# Substitutions in an antibody Fv modelled against YgiN

A glutamine on a helix of YgiN, a quinol monooxygenase from Hyphomicrobiales, lies among the heavy-chain loops of the starting antibody Fv. All structures and binding outcomes here are model predictions, and experiments might show otherwise.

Target sequence: MSYIVVARWVAKKEHQGDIERILQEFVPQCLTEPGCRSFVAHQSVERPQEFLLYEHYGEEKDFTDHQATSHFKELVLQRAVPLLESRERVPYRILA

Starting Fv: VH: QVQLVQSGAEVKKPGASVKVSCKASGYTFTDDYIHWVRQAPGQGLEWMGWISPKSGETNFAQIFQGRVTLTRDTSISTAYMDLNRLKSDDTAVYYCARDDLDFPGSVSIVLDVWGAGTTVTVSS VL: DIQMTQSPSSLSASVGDRVTITCQASQDTDEPLNWYQQQPGKAPKLLIYDTSKLQTGVPSRFSGSGSGTDFTFTISSLQPEDIGTYYCQQFYQGLTFGGGTKLEIK

Structure prediction before any mutation:
Amino acid sequence: MSYIVVARWVAKKEHQGDIERILQEFVPQCLTEPGCRSFVAHQSVERPQEFLLYEHYGEEKDFTDHQATSHFKELVLQRAVPLLESRERVPYRILA
Amino acid sequence: QVQLVQSGAEVKKPGASVKVSCKASGYTFTDDYIHWVRQAPGQGLEWMGWISPKSGETNFAQIFQGRVTLTRDTSISTAYMDLNRLKSDDTAVYYCARDDLDFPGSVSIVLDVWGAGTTVTVSS
Amino acid sequence: DIQMTQSPSSLSASVGDRVTITCQASQDTDEPLNWYQQQPGKAPKLLIYDTSKLQTGVPSRFSGSGSGTDFTFTISSLQPEDIGTYYCQQFYQGLTFGGGTKLEIK
Repeated sequence: MSYIVVARWVAKKEHQGDIERILQEFVPQCLTEPGCRSFVAHQSVERPQEFLLYEHYGEEKDFTDHQATSHFKELVLQRAVPLLESRERVPYRILA
Repeated sequence: QVQLVQSGAEVKKPGASVKVSCKASGYTFTDDYIHWVRQAPGQGLEWMGWISPKSGETNFAQIFQGRVTLTRDTSISTAYMDLNRLKSDDTAVYYCARDDLDFPGSVSIVLDVWGAGTTVTVSS
Repeated sequence: DIQMTQSPSSLSASVGDRVTITCQASQDTDEPLNWYQQQPGKAPKLLIYDTSKLQTGVPSRFSGSGSGTDFTFTISSLQPEDIGTYYCQQFYQGLTFGGGTKLEIK
């Protein structure tokens, strides 16, 4: 069953540009994962420190595999997280 | 097989600086991050920061910002930790540890291999 | 910043006892926790990663569990070589270690 993850990141004020660059590097690597069907990073028009990541995996295990990749650990855990004020992620299932 | 070999013990006076080395073997040095962790006598573990050997990028715990410099020499697979303006409460064992970005099946930051530690004593 | 409260700070137990150590995070990070052992005079050694997975070569008497803010490390039957200090570690906003639990044999 498809597994949707919605992540919300809020960058520290002085670091929104750094998060933009990290996401531009990160998303193409996510799309090389066999279980990642789509991955779209969005920046809020009105609040440019805020980012929304819409992630579509073939099943829940594919999200676990995504978290275990070297690009996730390096680009998200090591590089992005210190520049974030907050982060959240919530799973969804497709209704329509 | 994977090893981190650290330089020997140092005795320093207050106000001096120290440079501790950490030589990696048994893996591709540029693939993984190196973290530095210290431990004062009778105390717990205190994270100091990390370096990416590939890029040279660093990140530090706030309390060490401005006093610690992390560097590396990729030609000899060696990371370095420089701590300046030493005080007596910098007396500690300093460890380097590997953050294996490909650690099997893990979804966390894992320090899987540690050096044996370098004792730095700061006394007048 | 995330604070890790590790309990107890020390304990004594007999060979064969079940030993339980806890770590509590100051907030739910939705991230797992790692556990390290430091025997006297030695460097820390990874025992458990991602809350419950054993590192290669770690005896099965060691286990971990937990979620949210509450995490538990257990030794099912204490052995003499298990003496040392145990640390939890989280990574939500950089690395933070718990204060440690010193384990002694009665």

HC and LC mark residues of the binder's heavy and light chains, numbered sequentially along each chain. The glutamine is target Q78, flanked by K73, E74, L77 and R79, while the light chain reaches a strand bearing target R87 and R89. Each candidate is compared with the parent sequence, the best design up to that point.

## 1. HC F103S and LC Y92I

Versus the parent sequence, HC F103S with LC Y92I is predicted to bind worse. In the parent, the HC F103 backbone hydrogen-bonds to target K73, while LC Y92 lies against target R87 and hydrogen-bonds to its backbone. The candidate has no reliable modelled placement, so neither substitution can be singled out.

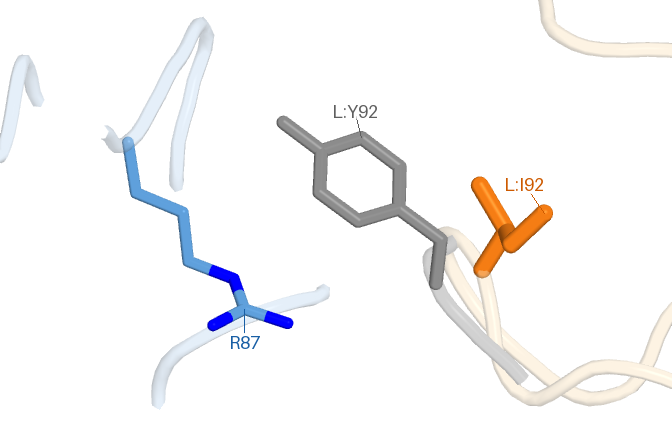
LC Y92I near target R87, with the old side chain gray, the new one orange and target residues blue. The close-ups each come from a single predicted structure, whose polar contacts are dashed; the text follows the consensus of the predictions, so the two can differ.

## 2. HC H35R and LC D30E

Binding-wise, the HC H35R, LC D30E variant is predicted to be about unchanged. The arginine in CDR-H1 hydrogen-bonds to target Q78, which histidine only grazed, but HC W50 and I109 lose contacts with that residue. LC E30 keeps the backbone hydrogen bond to target R89 without the salt bridge. Gains and losses may cancel, and the parent stays.

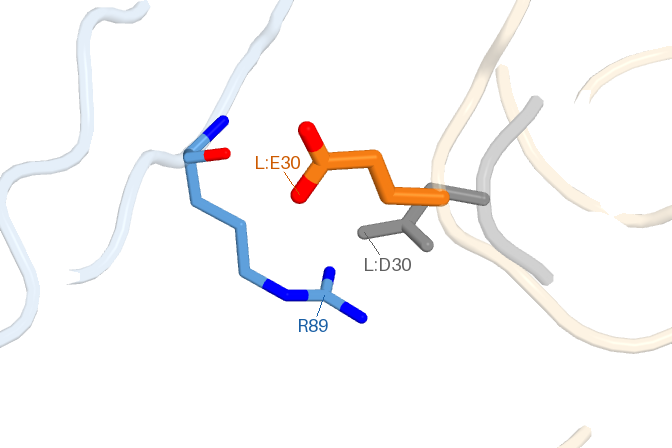
LC D30E beside target R89.

## 3. HC V107T and LC D30N

HC V107T with LC D30N appears beneficial to predicted binding. Threonine, similar in shape to valine but more polar, still rests against target Q67 and A68. Asparagine in CDR-L1 retains the backbone bond to target R89 and gives up the salt bridge, which thus seems dispensable. The contacts do not explain the gain. Both substitutions are carried forward.

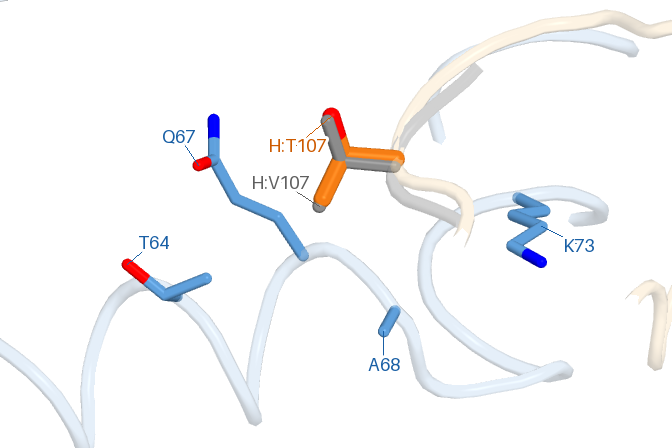
HC V107T with target T64, Q67, A68 and K73.

## 4. HC I109F and LC Q93K

HC I109F with LC Q93K leaves the modelled hold on the target looser. Phenylalanine covers target L77 and Q78 as isoleucine did, and lysine keeps the hydrogen bond to the target E85 backbone while adding packing there. However, HC Y33 and W50 lose their hydrogen bonds to target E74 and Q78, possibly because the bulkier ring shifts the helix contact.

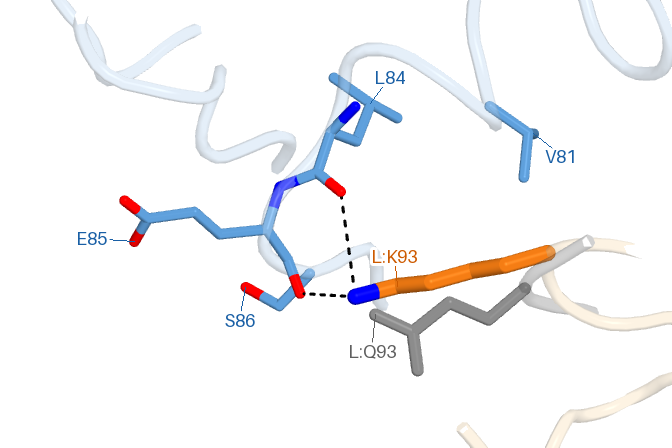
LC Q93K with target V81, L84, E85 and S86.

## 5. HC Y33R and HC S106G

Versus the parent sequence, HC Y33R with HC S106G is predicted to bind far worse. HC Y33 had hydrogen-bonded to target E74 and lain against E74 and Q78, and the HC S106 backbone had bonded to target K73. Arginine could in principle pair with E74, but no dependable complex emerges.

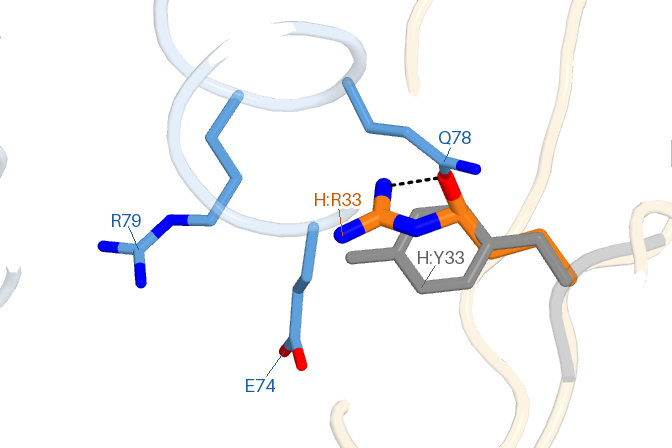
HC Y33R near target E74, Q78 and R79.

## 6. HC S106L and LC N30H

In predicted binding, the HC S106L, LC N30H variant is severely impaired. Both original residues hydrogen-bond through their backbones, to target K73 and R89 respectively. Side chains can affect such bonds by altering loop shape, but the modelled arrangement is too uncertain to show whether that happens.

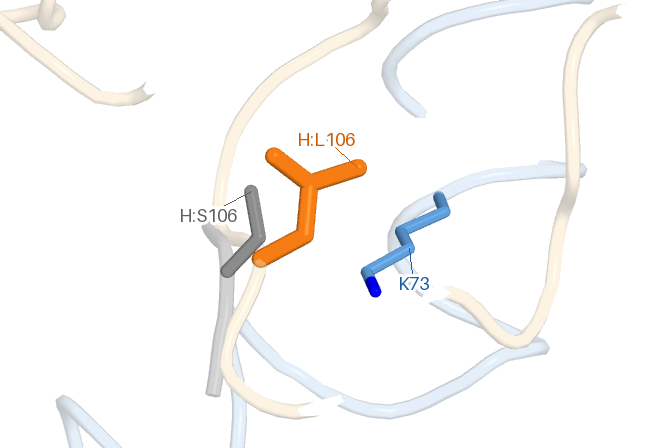
HC S106L near target K73.

## 7. HC W50F and HC S106K

HC W50F with HC S106K appears highly detrimental to predicted binding, with no trustworthy placement. Phenylalanine lacks the ring NH that tryptophan offers target Q78, and lysine adds positive charge near target K73. Glycine, leucine and lysine at HC 106 all accompany large setbacks, suggesting that serine supports the CDR-H3 conformation, though none is tested alone.

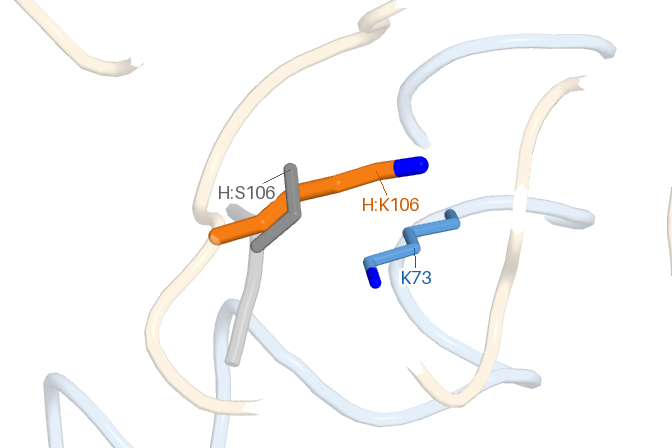
HC S106K near target K73.

## 8. HC N59R

HC N59R loosens the predicted hold on the target. Asparagine in CDR-H2 sits against target P82, whereas arginine only brushes target R79 and L83. A long cationic side chain probably fits poorly here, especially near another arginine.

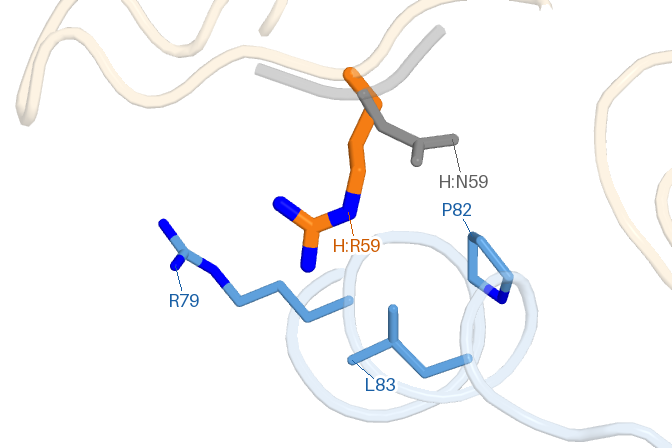
HC N59R with target R79, P82 and L83.

## 9. HC Y33L

Versus the parent sequence, HC Y33L is expected to bind worse. Leucine preserves packing on target Q78 but loses both the hydrogen bond and the packing with target E74. This single substitution suggests that the reach and hydroxyl of tyrosine matter in CDR-H1.

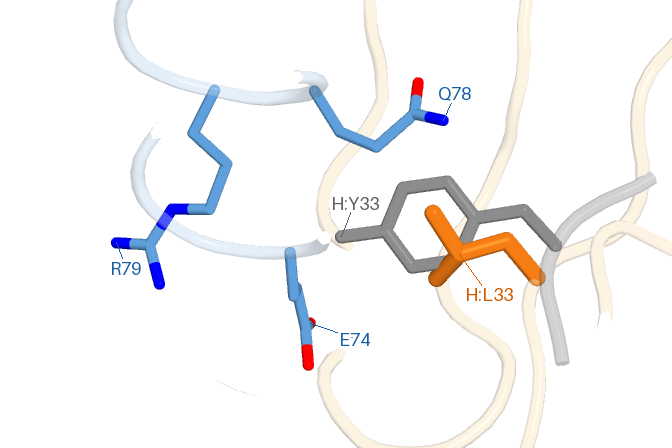
HC Y33L with target E74, Q78 and R79.

## 10. LC Q93M

Binding-wise, the LC Q93M variant is predicted to be improved. Glutamine in CDR-L3 hydrogen-bonded to the target E85 backbone, whereas methionine lies across target L84, S86 and R87. Broader packing by a flexible, nonpolar side chain apparently outweighs the lost bond. The substitution joins the parent sequence.

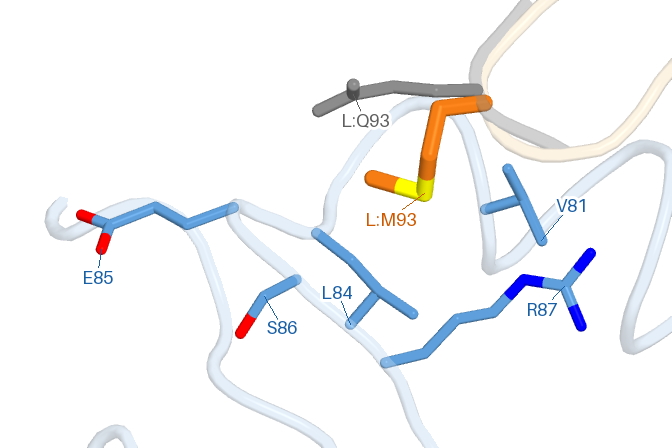
LC Q93M with target V81, L84, E85, S86 and R87.

## 11. HC Y33L and HC D102F

HC Y33L with HC D102F appears detrimental to computed binding. Leucine again gives up target E74. Phenylalanine settles against target S70, which aspartate scarcely reached, but neighbouring HC L101 loses its backbone bond to target K73. The added packing does not rescue Y33L.

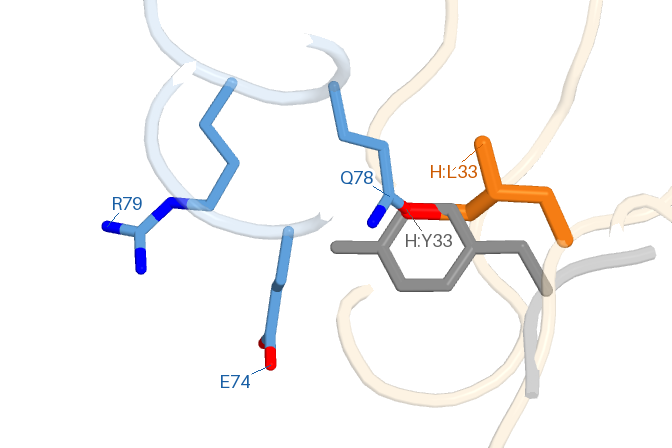
HC Y33L beside target E74, Q78 and R79.

## 12. HC D102L and HC F103V

HC D102L with HC F103V leaves the predicted grip weaker. Both positions only skim target K73, before and after. Elsewhere, HC W50 gains packing on target P82 but loses its bond to Q78, and HC Y33 disengages from target E74. These CDR-H3 residues may therefore help position the rest of the interface.

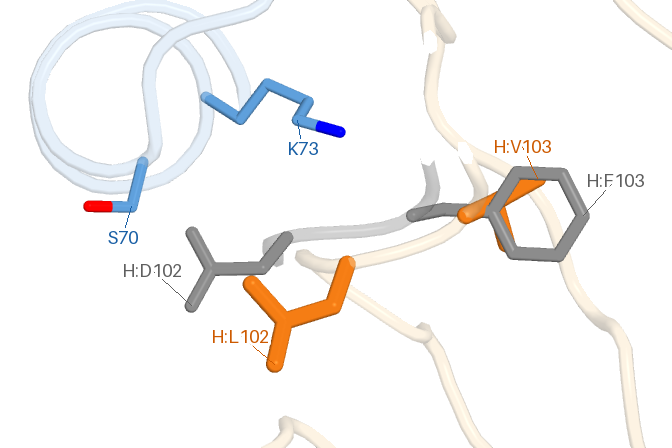
HC D102L and F103V with target S70 and K73.

## 13. HC D102S and LC Y92I

Versus the parent sequence, HC D102S with LC Y92I is predicted to bind worse. Serine remains as peripheral as aspartate. Isoleucine exchanges the tyrosine's hydrogen bonds and packing at target R87 for contact with target V81. LC M93 also loses target L84 and R87, and HC N59 loses P82. The disturbance points toward Y92I, without isolating it.

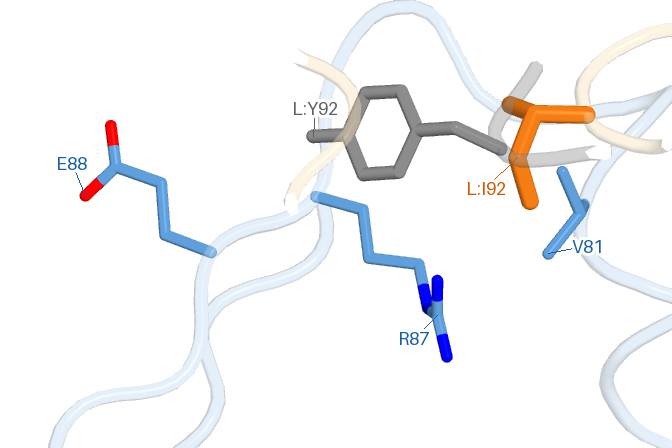
LC Y92I with target V81, R87 and E88.

## 14. HC E57D and HC D100E

For modelled binding, the HC E57D, HC D100E variant is impaired. The shorter acid at HC 57 preserves the packing and salt bridge with target R79. HC 100 loses its marginal contact with target K73, and HC L101 stops packing on that lysine. These modest changes explain the result only weakly.

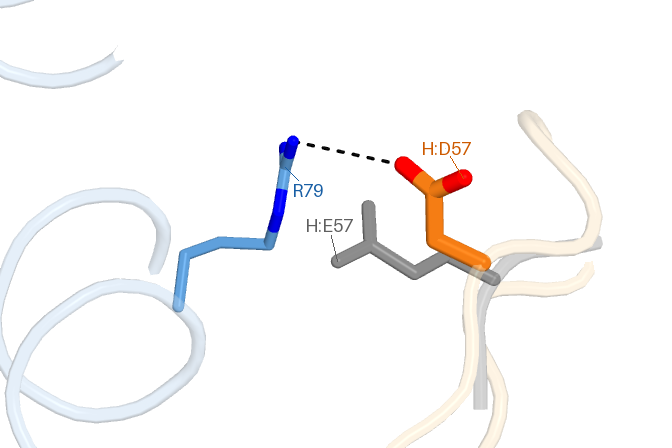
HC E57D beside target R79.

## 15. HC K54R and HC D99Q

HC K54R with HC D99Q appears beneficial to predicted binding. Neither residue at HC 54 contacts the target steadily. Glutamine at HC 99 keeps the hydrogen bond to target Q78 and adds packing, although HC W50 loses its own bond there. The longer, neutral amide is the likelier contributor, but is not tested alone. Both substitutions are carried forward.

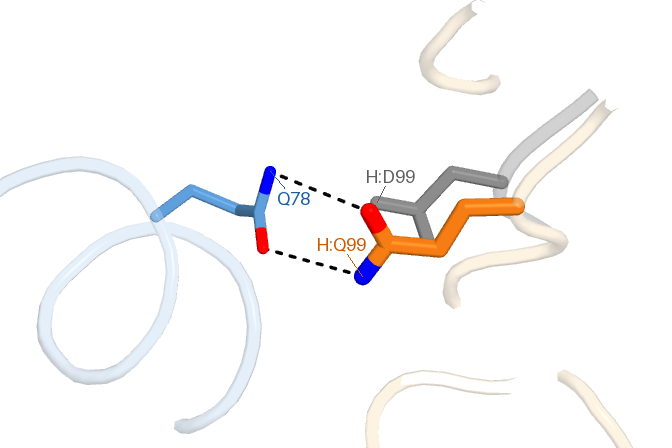
HC D99Q beside target Q78.

## 16. LC F91Y

LC F91Y leaves the computed hold on the target looser. Tyrosine keeps the packing on target L77, hydrogen-bonds to its backbone and also reaches target V81. The added contacts do not account for the decline, though burying a hydroxyl in this nonpolar patch may cost more than the bond returns.

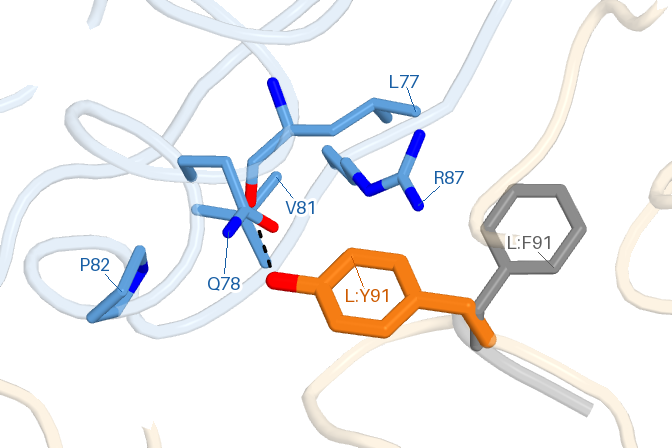
LC F91Y with target L77, Q78, V81, P82 and R87.

## 17. LC F91Y and LC Y92F

Versus the parent sequence, LC F91Y with LC Y92F is predicted to bind worse. LC Y91 repeats its contacts with target L77 and V81. LC F92 keeps the packing and its own backbone bond to target R87, but has no hydroxyl to bond with the R87 backbone. HC Y33 also loses target E74. Moving the hydroxyl between these rings brings no rescue.

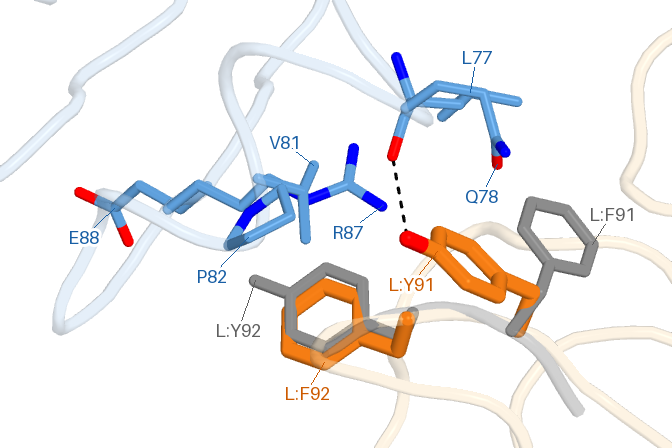
LC F91Y and Y92F with target L77, Q78, V81, P82, R87 and E88.

## 18. HC L101M and LC Y92D

Binding-wise, the HC L101M, LC Y92D variant is predicted to be greatly impaired. Methionine still lies against target K73 and E74, but the backbone bond to K73 disappears. Aspartate hardly reaches target V81 or R87, and LC M93 also loses R87. Opposite charge seems a poor replacement for the tyrosine's packing and hydrogen bonds.

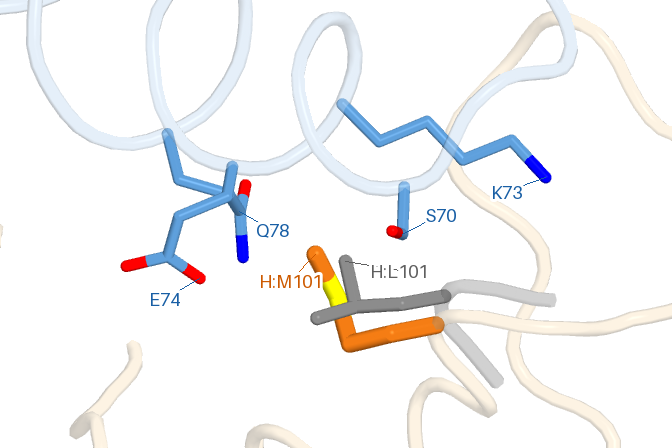
HC L101M with target S70, K73, E74 and Q78.

## What the predictions favor

The best design is candidate 15, carrying HC K54R, D99Q and V107T with LC D30N and Q93M. It is predicted to bind far better than the starting Fv, and its interface is modelled with confidence.

Final Fv: VH: QVQLVQSGAEVKKPGASVKVSCKASGYTFTDDYIHWVRQAPGQGLEWMGWISPRSGETNFAQIFQGRVTLTRDTSISTAYMDLNRLKSDDTAVYYCARQDLDFPGSTSIVLDVWGAGTTVTVSS VL: DIQMTQSPSSLSASVGDRVTITCQASQDTNEPLNWYQQQPGKAPKLLIYDTSKLQTGVPSRFSGSGSGTDFTFTISSLQPEDIGTYYCQQFYMGLTFGGGTKLEIK

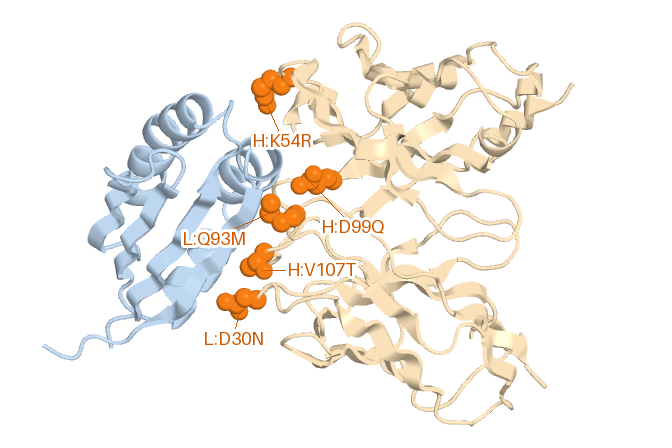
The final complex, with the target pale blue, the binder pale orange and side chains that differ from the start as orange spheres.

Along the target helix, the predictions favor tyrosine at HC 33 to span E74 and Q78, with HC W50 and Q99 also against Q78. Target K73 takes backbone hydrogen bonds from HC L101 and S106, which argues for preserving CDR-H3 around them. Target L77 suits the nonpolar HC I109 and LC F91, R79 pairs with acidic HC E57, and compact HC N59 and T107 fit P82 and Q67/A68 respectively.

Along the target strand, the favored arrangement has LC Y92 on R87, nonpolar LC M93 across L84, S86 and R87, and acidic LC E31 pairing with R87 and R89. Neutral asparagine suffices at LC 30.

The clearest substitutions to avoid are leucine at HC 33, arginine at HC 59 and tyrosine at LC 91, each of which weakens predicted binding alone. Replacing HC S106, HC D102 or LC Y92 is also disfavored, although that evidence comes only from paired substitutions.